Designing a nanobody against a pyridoxamine 5'-phosphate oxidase family protein

How does a binder grip a surface made mostly of β-strands, where hydrophobic side chains lie among threonines, charged groups and backbone atoms? Burying the nonpolar parts is favorable, but polar groups that lose their water need new partners. This is the problem posed by a site on a pyridoxamine 5'-phosphate oxidase family protein from Amycolatopsis.

Target sequence: MPTRTLSHGECVRLIRSPQRFRPVLASIDGQDPVSLTCFVRDDGDLLVPAGADRALVRRAAGRTVTITVTQRNLHAPGGWTVTGIGLARPLAAAERPRGISADFGLGLRVEIARLTGAVEEG

Starting nanobody: QVQLQESGGGLEQAGDSLRLSCAASGLISSNYDAGWFRQAPGKEREFVAYIIWIGGVTYYTNSVKGRFTISRDNAKNTVYLQMNSLKPEDTAVYYCARGTRLPTSLRPESFDYWGQGTQVTVSS

In silico complex, binder last:
Amino acid sequence: MPTRTLSHGECVRLIRSPQRFRPVLASIDGQDPVSLTCFVRDDGDLLVPAGADRALVRRAAGRTVTITVTQRNLHAPGGWTVTGIGLARPLAAAERPRGISADFGLGLRVEIARLTGAVEEG
Amino acid sequence: QVQLQESGGGLEQAGDSLRLSCAASGLISSNYDAGWFRQAPGKEREFVAYIIWIGGVTYYTNSVKGRFTISRDNAKNTVYLQMNSLKPEDTAVYYCARGTRLPTSLRPESFDYWGQGTQVTVSS
Repeated sequence: MPTRTLSHGECVRLIRSPQRFRPVLASIDGQDPVSLTCFVRDDGDLLVPAGADRALVRRAAGRTVTITVTQRNLHAPGGWTVTGIGLARPLAAAERPRGISADFGLGLRVEIARLTGAVEEG
Repeated sequence: QVQLQESGGGLEQAGDSLRLSCAASGLISSNYDAGWFRQAPGKEREFVAYIIWIGGVTYYTNSVKGRFTISRDNAKNTVYLQMNSLKPEDTAVYYCARGTRLPTSLRPESFDYWGQGTQVTVSS
């Protein structure tokens, strides 16, 4: 299966889903990773609602976050994986996505510095 | 049927190295990520290392970072754990696991298939 490396821009286009939310594997400050359900902005930054894990969200502010997003083909081999690194900070009220029913009031924004990725065709 | 077979465990001294292998049959490798877990007597099975098969992205528990390396051989559908600078605290049964979904956490219930385990014992 050939693997193709993705540019930052290709990574942003893949992870910004029209479905609004996707699971993201996150490692905060080098700790064991957890899955968070995040809204992925058009610029690639992640928004984490407060309800995901309040204790984890509070501890993540000011910390480096490594993220991984993967999409596997349902009935065939292949898919893509994107990794990134960014800095978490509290989500500002003005940054809350409109039309989304999740509570972002005590949430986070992960400011993505770099994305890299790979695609494998089926 | 999916089957996972671990090998490579044994008795080592602190500071030694050991390489574990886990061969899989019956899987489409690009759809299944792989992990290594370990269980010491009287303890719960704990995460050691994880590799996302597409792209080869890796994660490690803090106590093994810089000492252990997970890797894969896509052609052989095999995952490895290279264990360097072994410590007595590494003594455990090591289990190979494979799964198809991004785990909600790196906990055992996130994985669909498991090997039988291989004992690693590290003496002082």

All structures here are predicted, and every outcome is computed from their interfaces rather than measured. Numbering is sequential along each chain and follows no antibody scheme. Each variant makes replacements in the nanobody and is compared with the parent sequence, the best design up to that point.

Variant 1. Y59N replaces a CDR2 tyrosine that lies against target L25, P33 and T68 and hydrogen-bonds to T68. Predicted binding is far weaker. No reliable pose emerges, but asparagine is probably too short and polar to cover the same surface.

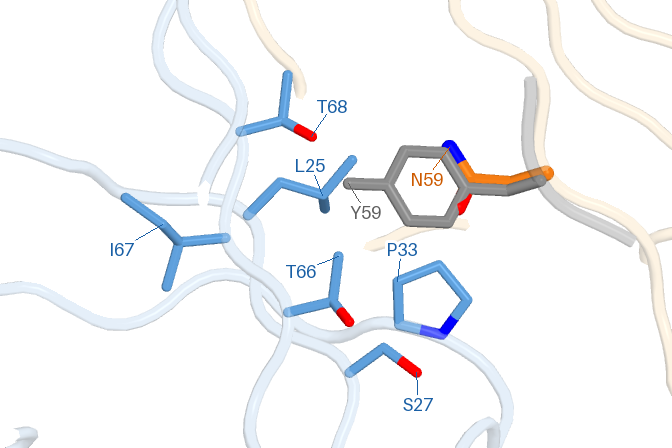
Y59N is shown with the old side chain gray, the new one orange, and target residues including L25, P33 and T68 blue. Throughout, dashed lines are the polar contacts of just the one model drawn; the text follows the consensus of the predictions, so the two can differ.

Variant 2. G55N adds a side chain to a CDR2 glycine that only grazes target A118. The variant ranks far lower and cannot be placed with confidence. The loop may need glycine's small size or its unusual backbone angles.

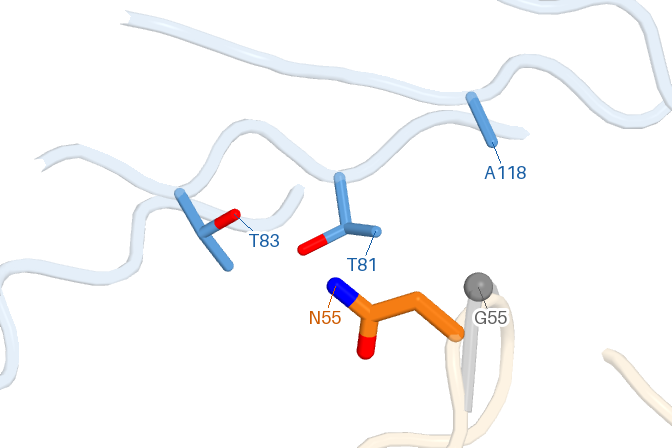
G55N is shown with target T81, T83 and A118.

Variant 3. T104Q changes a CDR3 residue whose backbone hydrogen-bonds to the backbone of target S35. Computed binding is essentially unchanged, so threonine stays. Glutamine keeps the same bond, presumably because neither side chain takes part in it.

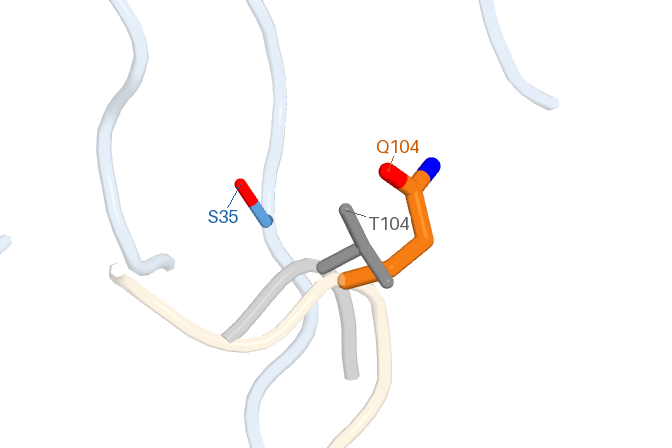
T104Q is shown beside target S35.

Variant 4. Y59I puts a branched hydrocarbon in place of the ring that covers target L25, P33 and T68. Computed binding goes down, and the pose is uncertain. The loss is smaller than with asparagine, suggesting that hydrophobicity supplies part of what tyrosine offers.

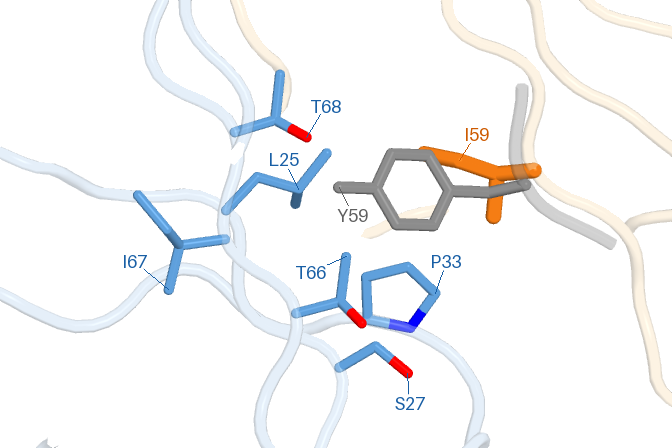
Y59I is shown near target L25, P33 and T68.

Variant 5. L102M alters a CDR3 leucine resting on target P23, V24 and L25. This design ranks lower. There is no dependable structure to inspect, though flexible methionine may be costlier to hold in place than leucine.

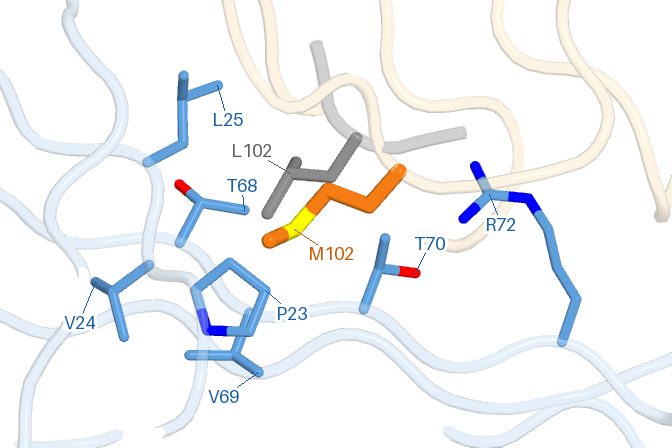
L102M is shown near target P23, V24 and L25.

Variant 6. G55S gives the glycine beside target A118 a small polar side chain. Predicted binding is much weaker, with no convincing pose. Since even serine is poorly tolerated, the position seems to favor having no side chain.

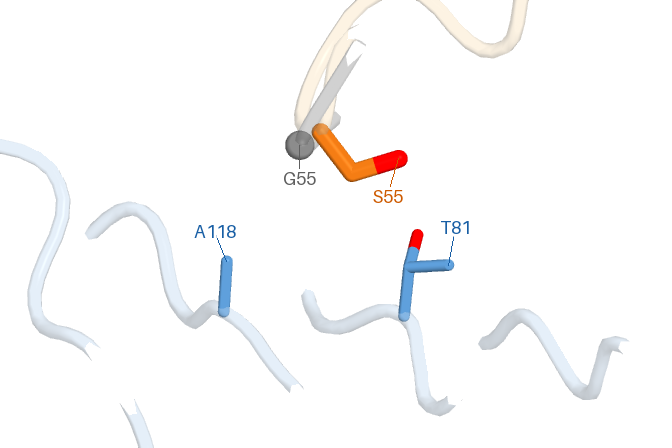
G55S is shown with target T81 and A118.

Variant 7. D33E lengthens the CDR1 acid that forms a salt bridge with target R72, while G55M replaces the glycine near target A118. Computed binding goes down sharply, leaving the pose unresolved. Losing glycine could explain this, so the effect of D33E remains unknown.

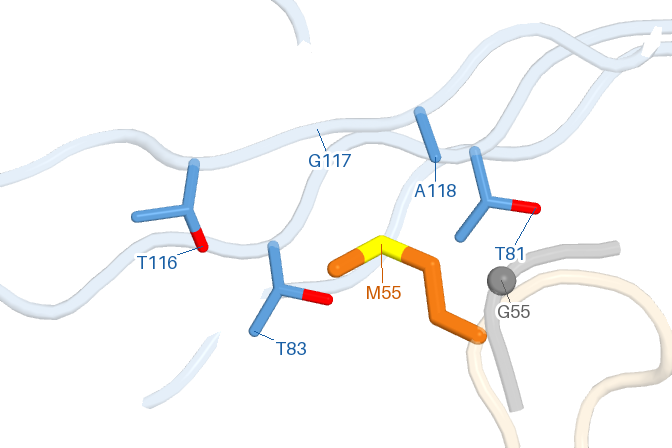
G55M is shown near target T81, T83 and A118.

Variant 8. G55N, next to target A118, is paired with P108E, at a CDR3 proline that makes no consistent target contact. The pair ranks far lower and yields no reliable pose. G55N alone behaves similarly, so P108E offers no evident rescue.

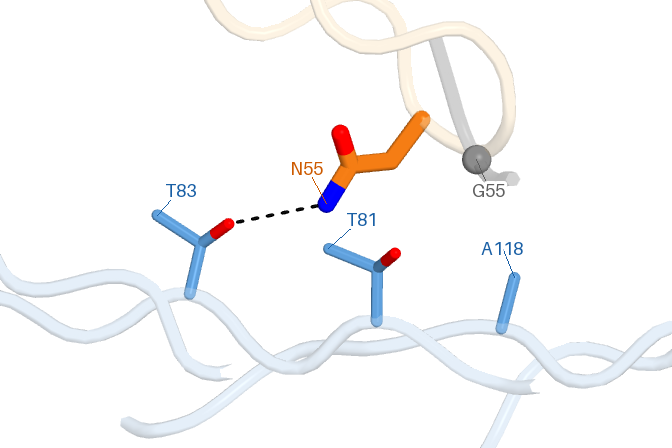
G55N is shown beside target T81, T83 and A118.

Variant 9. Y59S keeps a hydroxyl but removes the ring that meets target L25, P33 and T68. Predicted binding is far weaker, and the model cannot settle on a placement. Together, the replacements here suggest that tyrosine matters for both its nonpolar surface and its reach.

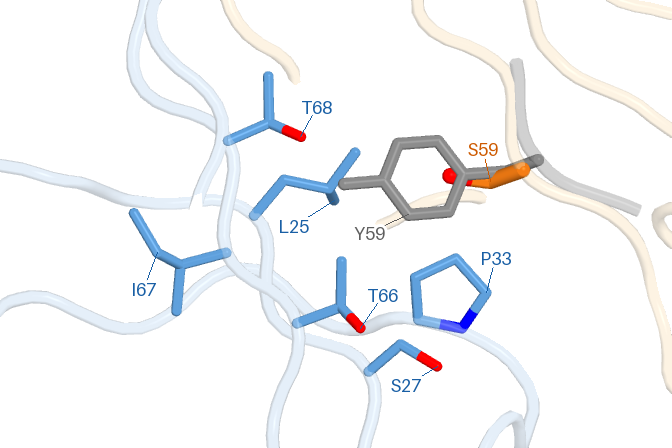
Y59S is shown near target L25, P33 and T68.

Variant 10. T104P introduces proline where threonine makes a backbone hydrogen bond with target S35. The variant ranks higher and becomes the parent sequence. P104 gives up that bond and rests against target T70, while binder L102 leaves target P23. Proline restricts the backbone, which may hold CDR3 in a more suitable shape.

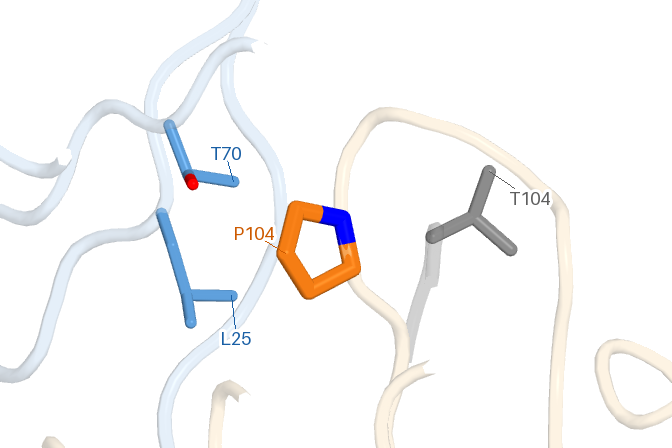
T104P is shown with target L25 and T70, the old binder overlaid on the new pose.

Variant 11. I54L changes a CDR2 residue touching target G78, G79, W80 and E120, and L106F enlarges a CDR3 residue on target P33. Computed binding goes up, and both are carried forward. L54 trades target G78 and G79 for A118 and V119, keeping its backbone hydrogen bond to T81. F106 adds target L25, and binder N31 gains a hydrogen bond to the backbone of target N73. Better hydrophobic packing is plausible, but neither replacement can be credited alone.

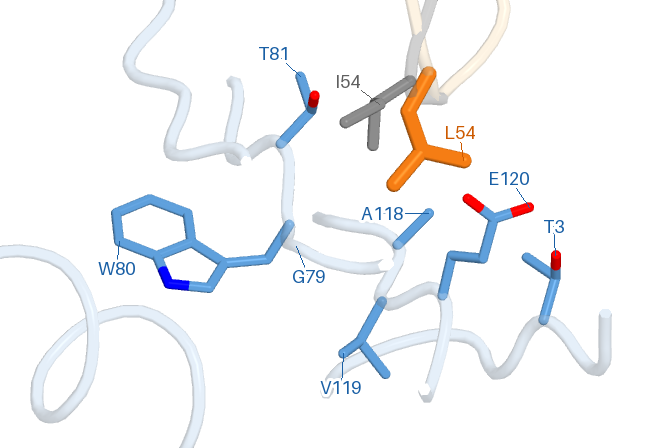
I54L is shown near target W80, A118, V119 and E120.

Variant 12. L54K puts a charge where leucine contacts target W80, A118, V119 and E120. It ranks far lower, without a trustworthy pose. Although lysine could in principle pair with E120, removing water from its charge among mostly nonpolar neighbors probably costs more.

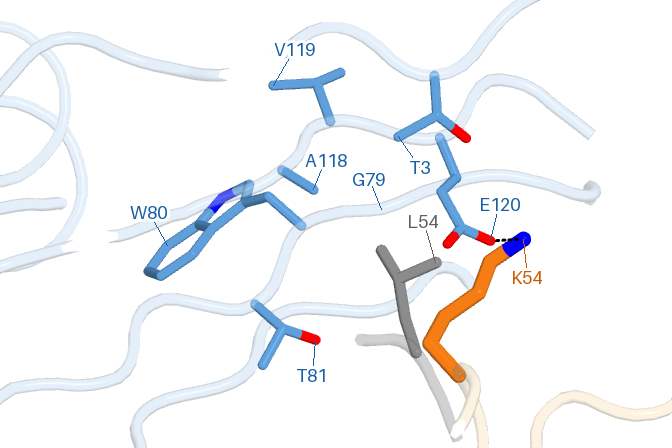
L54K is shown near target W80, A118, V119 and E120.

Variant 13. D33F exchanges the aspartate paired with target R72 for an aromatic ring. Predicted binding is much weaker. F33 finds no stable partner, binder W53 loses its hydrogen bond to target T70 and its contact with R72, and binder N31 releases target N73. New packing by binder L54, P103 and P104 apparently cannot offset this disturbance.

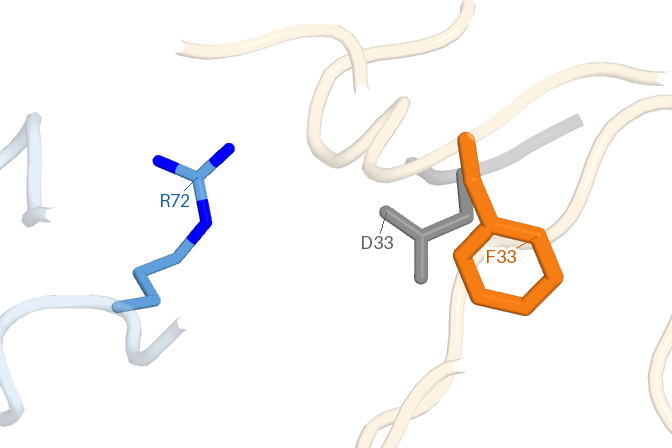
D33F is shown beside target R72.

Variant 14. P103Y replaces a CDR3 proline whose backbone hydrogen-bonds to target S35. Computed binding goes up greatly, making this the parent sequence. Y103 lies against target P23. Binder Y59 leaves target P33 but gains contact with A26 and a hydrogen bond to the L25 backbone, while binder N62 bonds to the backbone of target D32. Binder N31 loses its bond to target N73, and binder D33 its salt bridge to target R72. The gain may therefore reflect a resettled interface as well as the new ring.

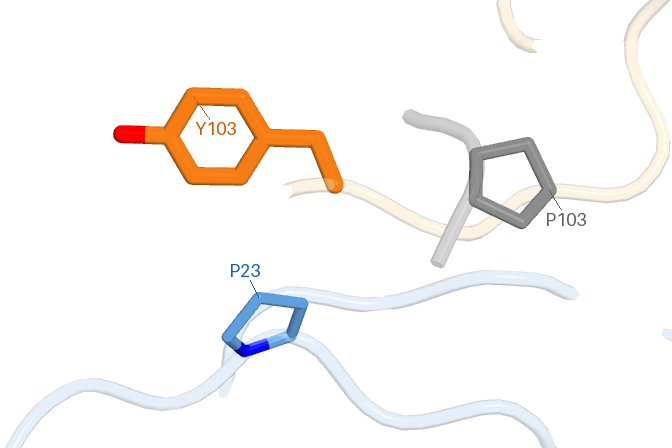
P103Y is shown with target P23, the old binder overlaid on the new pose.

Variant 15. Y32S removes a CDR1 ring lying on target R72, and S105G trims a CDR3 serine that brushes target L25 and S35. The variant ranks about level, and neither replacement is kept. S32 only skims R72, while G105 keeps the same faint contacts. Binder Y59 regains target P33 and binder W53 loses target E120, so small effects may cancel.

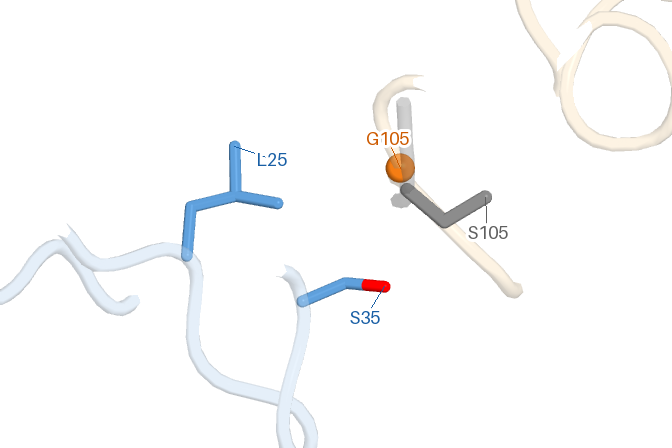
S105G is shown with target L25 and S35.

Variant 16. S105K lengthens the serine near target L25 and S35, while F106L shrinks the residue covering target L25, P33 and V34. Predicted binding is far weaker. K105 reaches V34, but L106 retains only P33. Binder I52 and W53 lose some packing as binder F47, Y59 and N62 gain contacts. Reduced hydrophobic coverage, the added charge or both could be responsible.

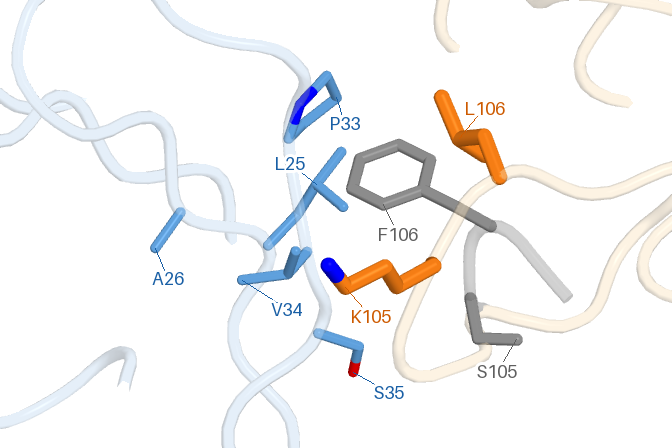
F106L and S105K are shown near target L25, P33, V34 and S35.

The best design is variant 14, which carries I54L, P103Y, T104P and L106F. It ranks far higher than the starting nanobody, and its interface is predicted with confidence.

Final sequence: QVQLQESGGGLEQAGDSLRLSCAASGLISSNYDAGWFRQAPGKEREFVAYIIWLGGVTYYTNSVKGRFTISRDNAKNTVYLQMNSLKPEDTAVYYCARGTRLYPSFRPESFDYWGQGTQVTVSS

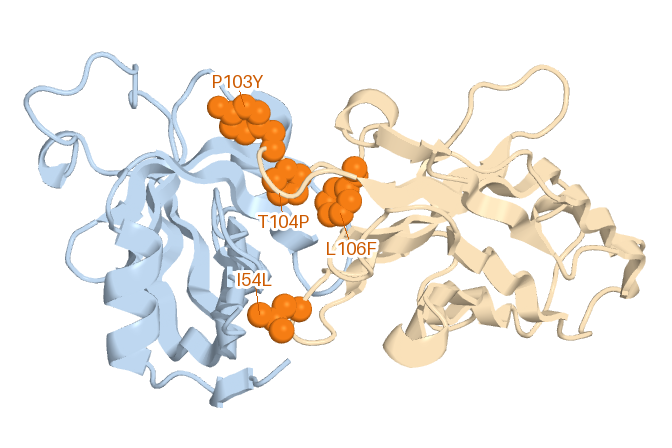
The final complex is shown with the target pale blue, the binder pale orange, and side chains that differ from the start as orange spheres.

The predictions favor a binder that covers the target's hydrophobic P23, L25, P33 and V34 with rings, using Y103, P104 and F106 in CDR3. In CDR2 they favor tyrosine at 59, for packing and hydrogen bonds around target L25 and T68, along with glycine at 55 and a hydrophobic residue at 54 against target W80, A118 and V119. The gain from L54 and F106 is seen only as a pair. Binder W53, never varied, bridges target T70, R72 and E120.

The predictions disfavor a side chain at binder position 55, smaller residues at 59, lysine at 54, methionine at 102, and S105K combined with F106L. Phenylalanine at 33 is also best avoided, although the final design keeps D33 without its salt bridge.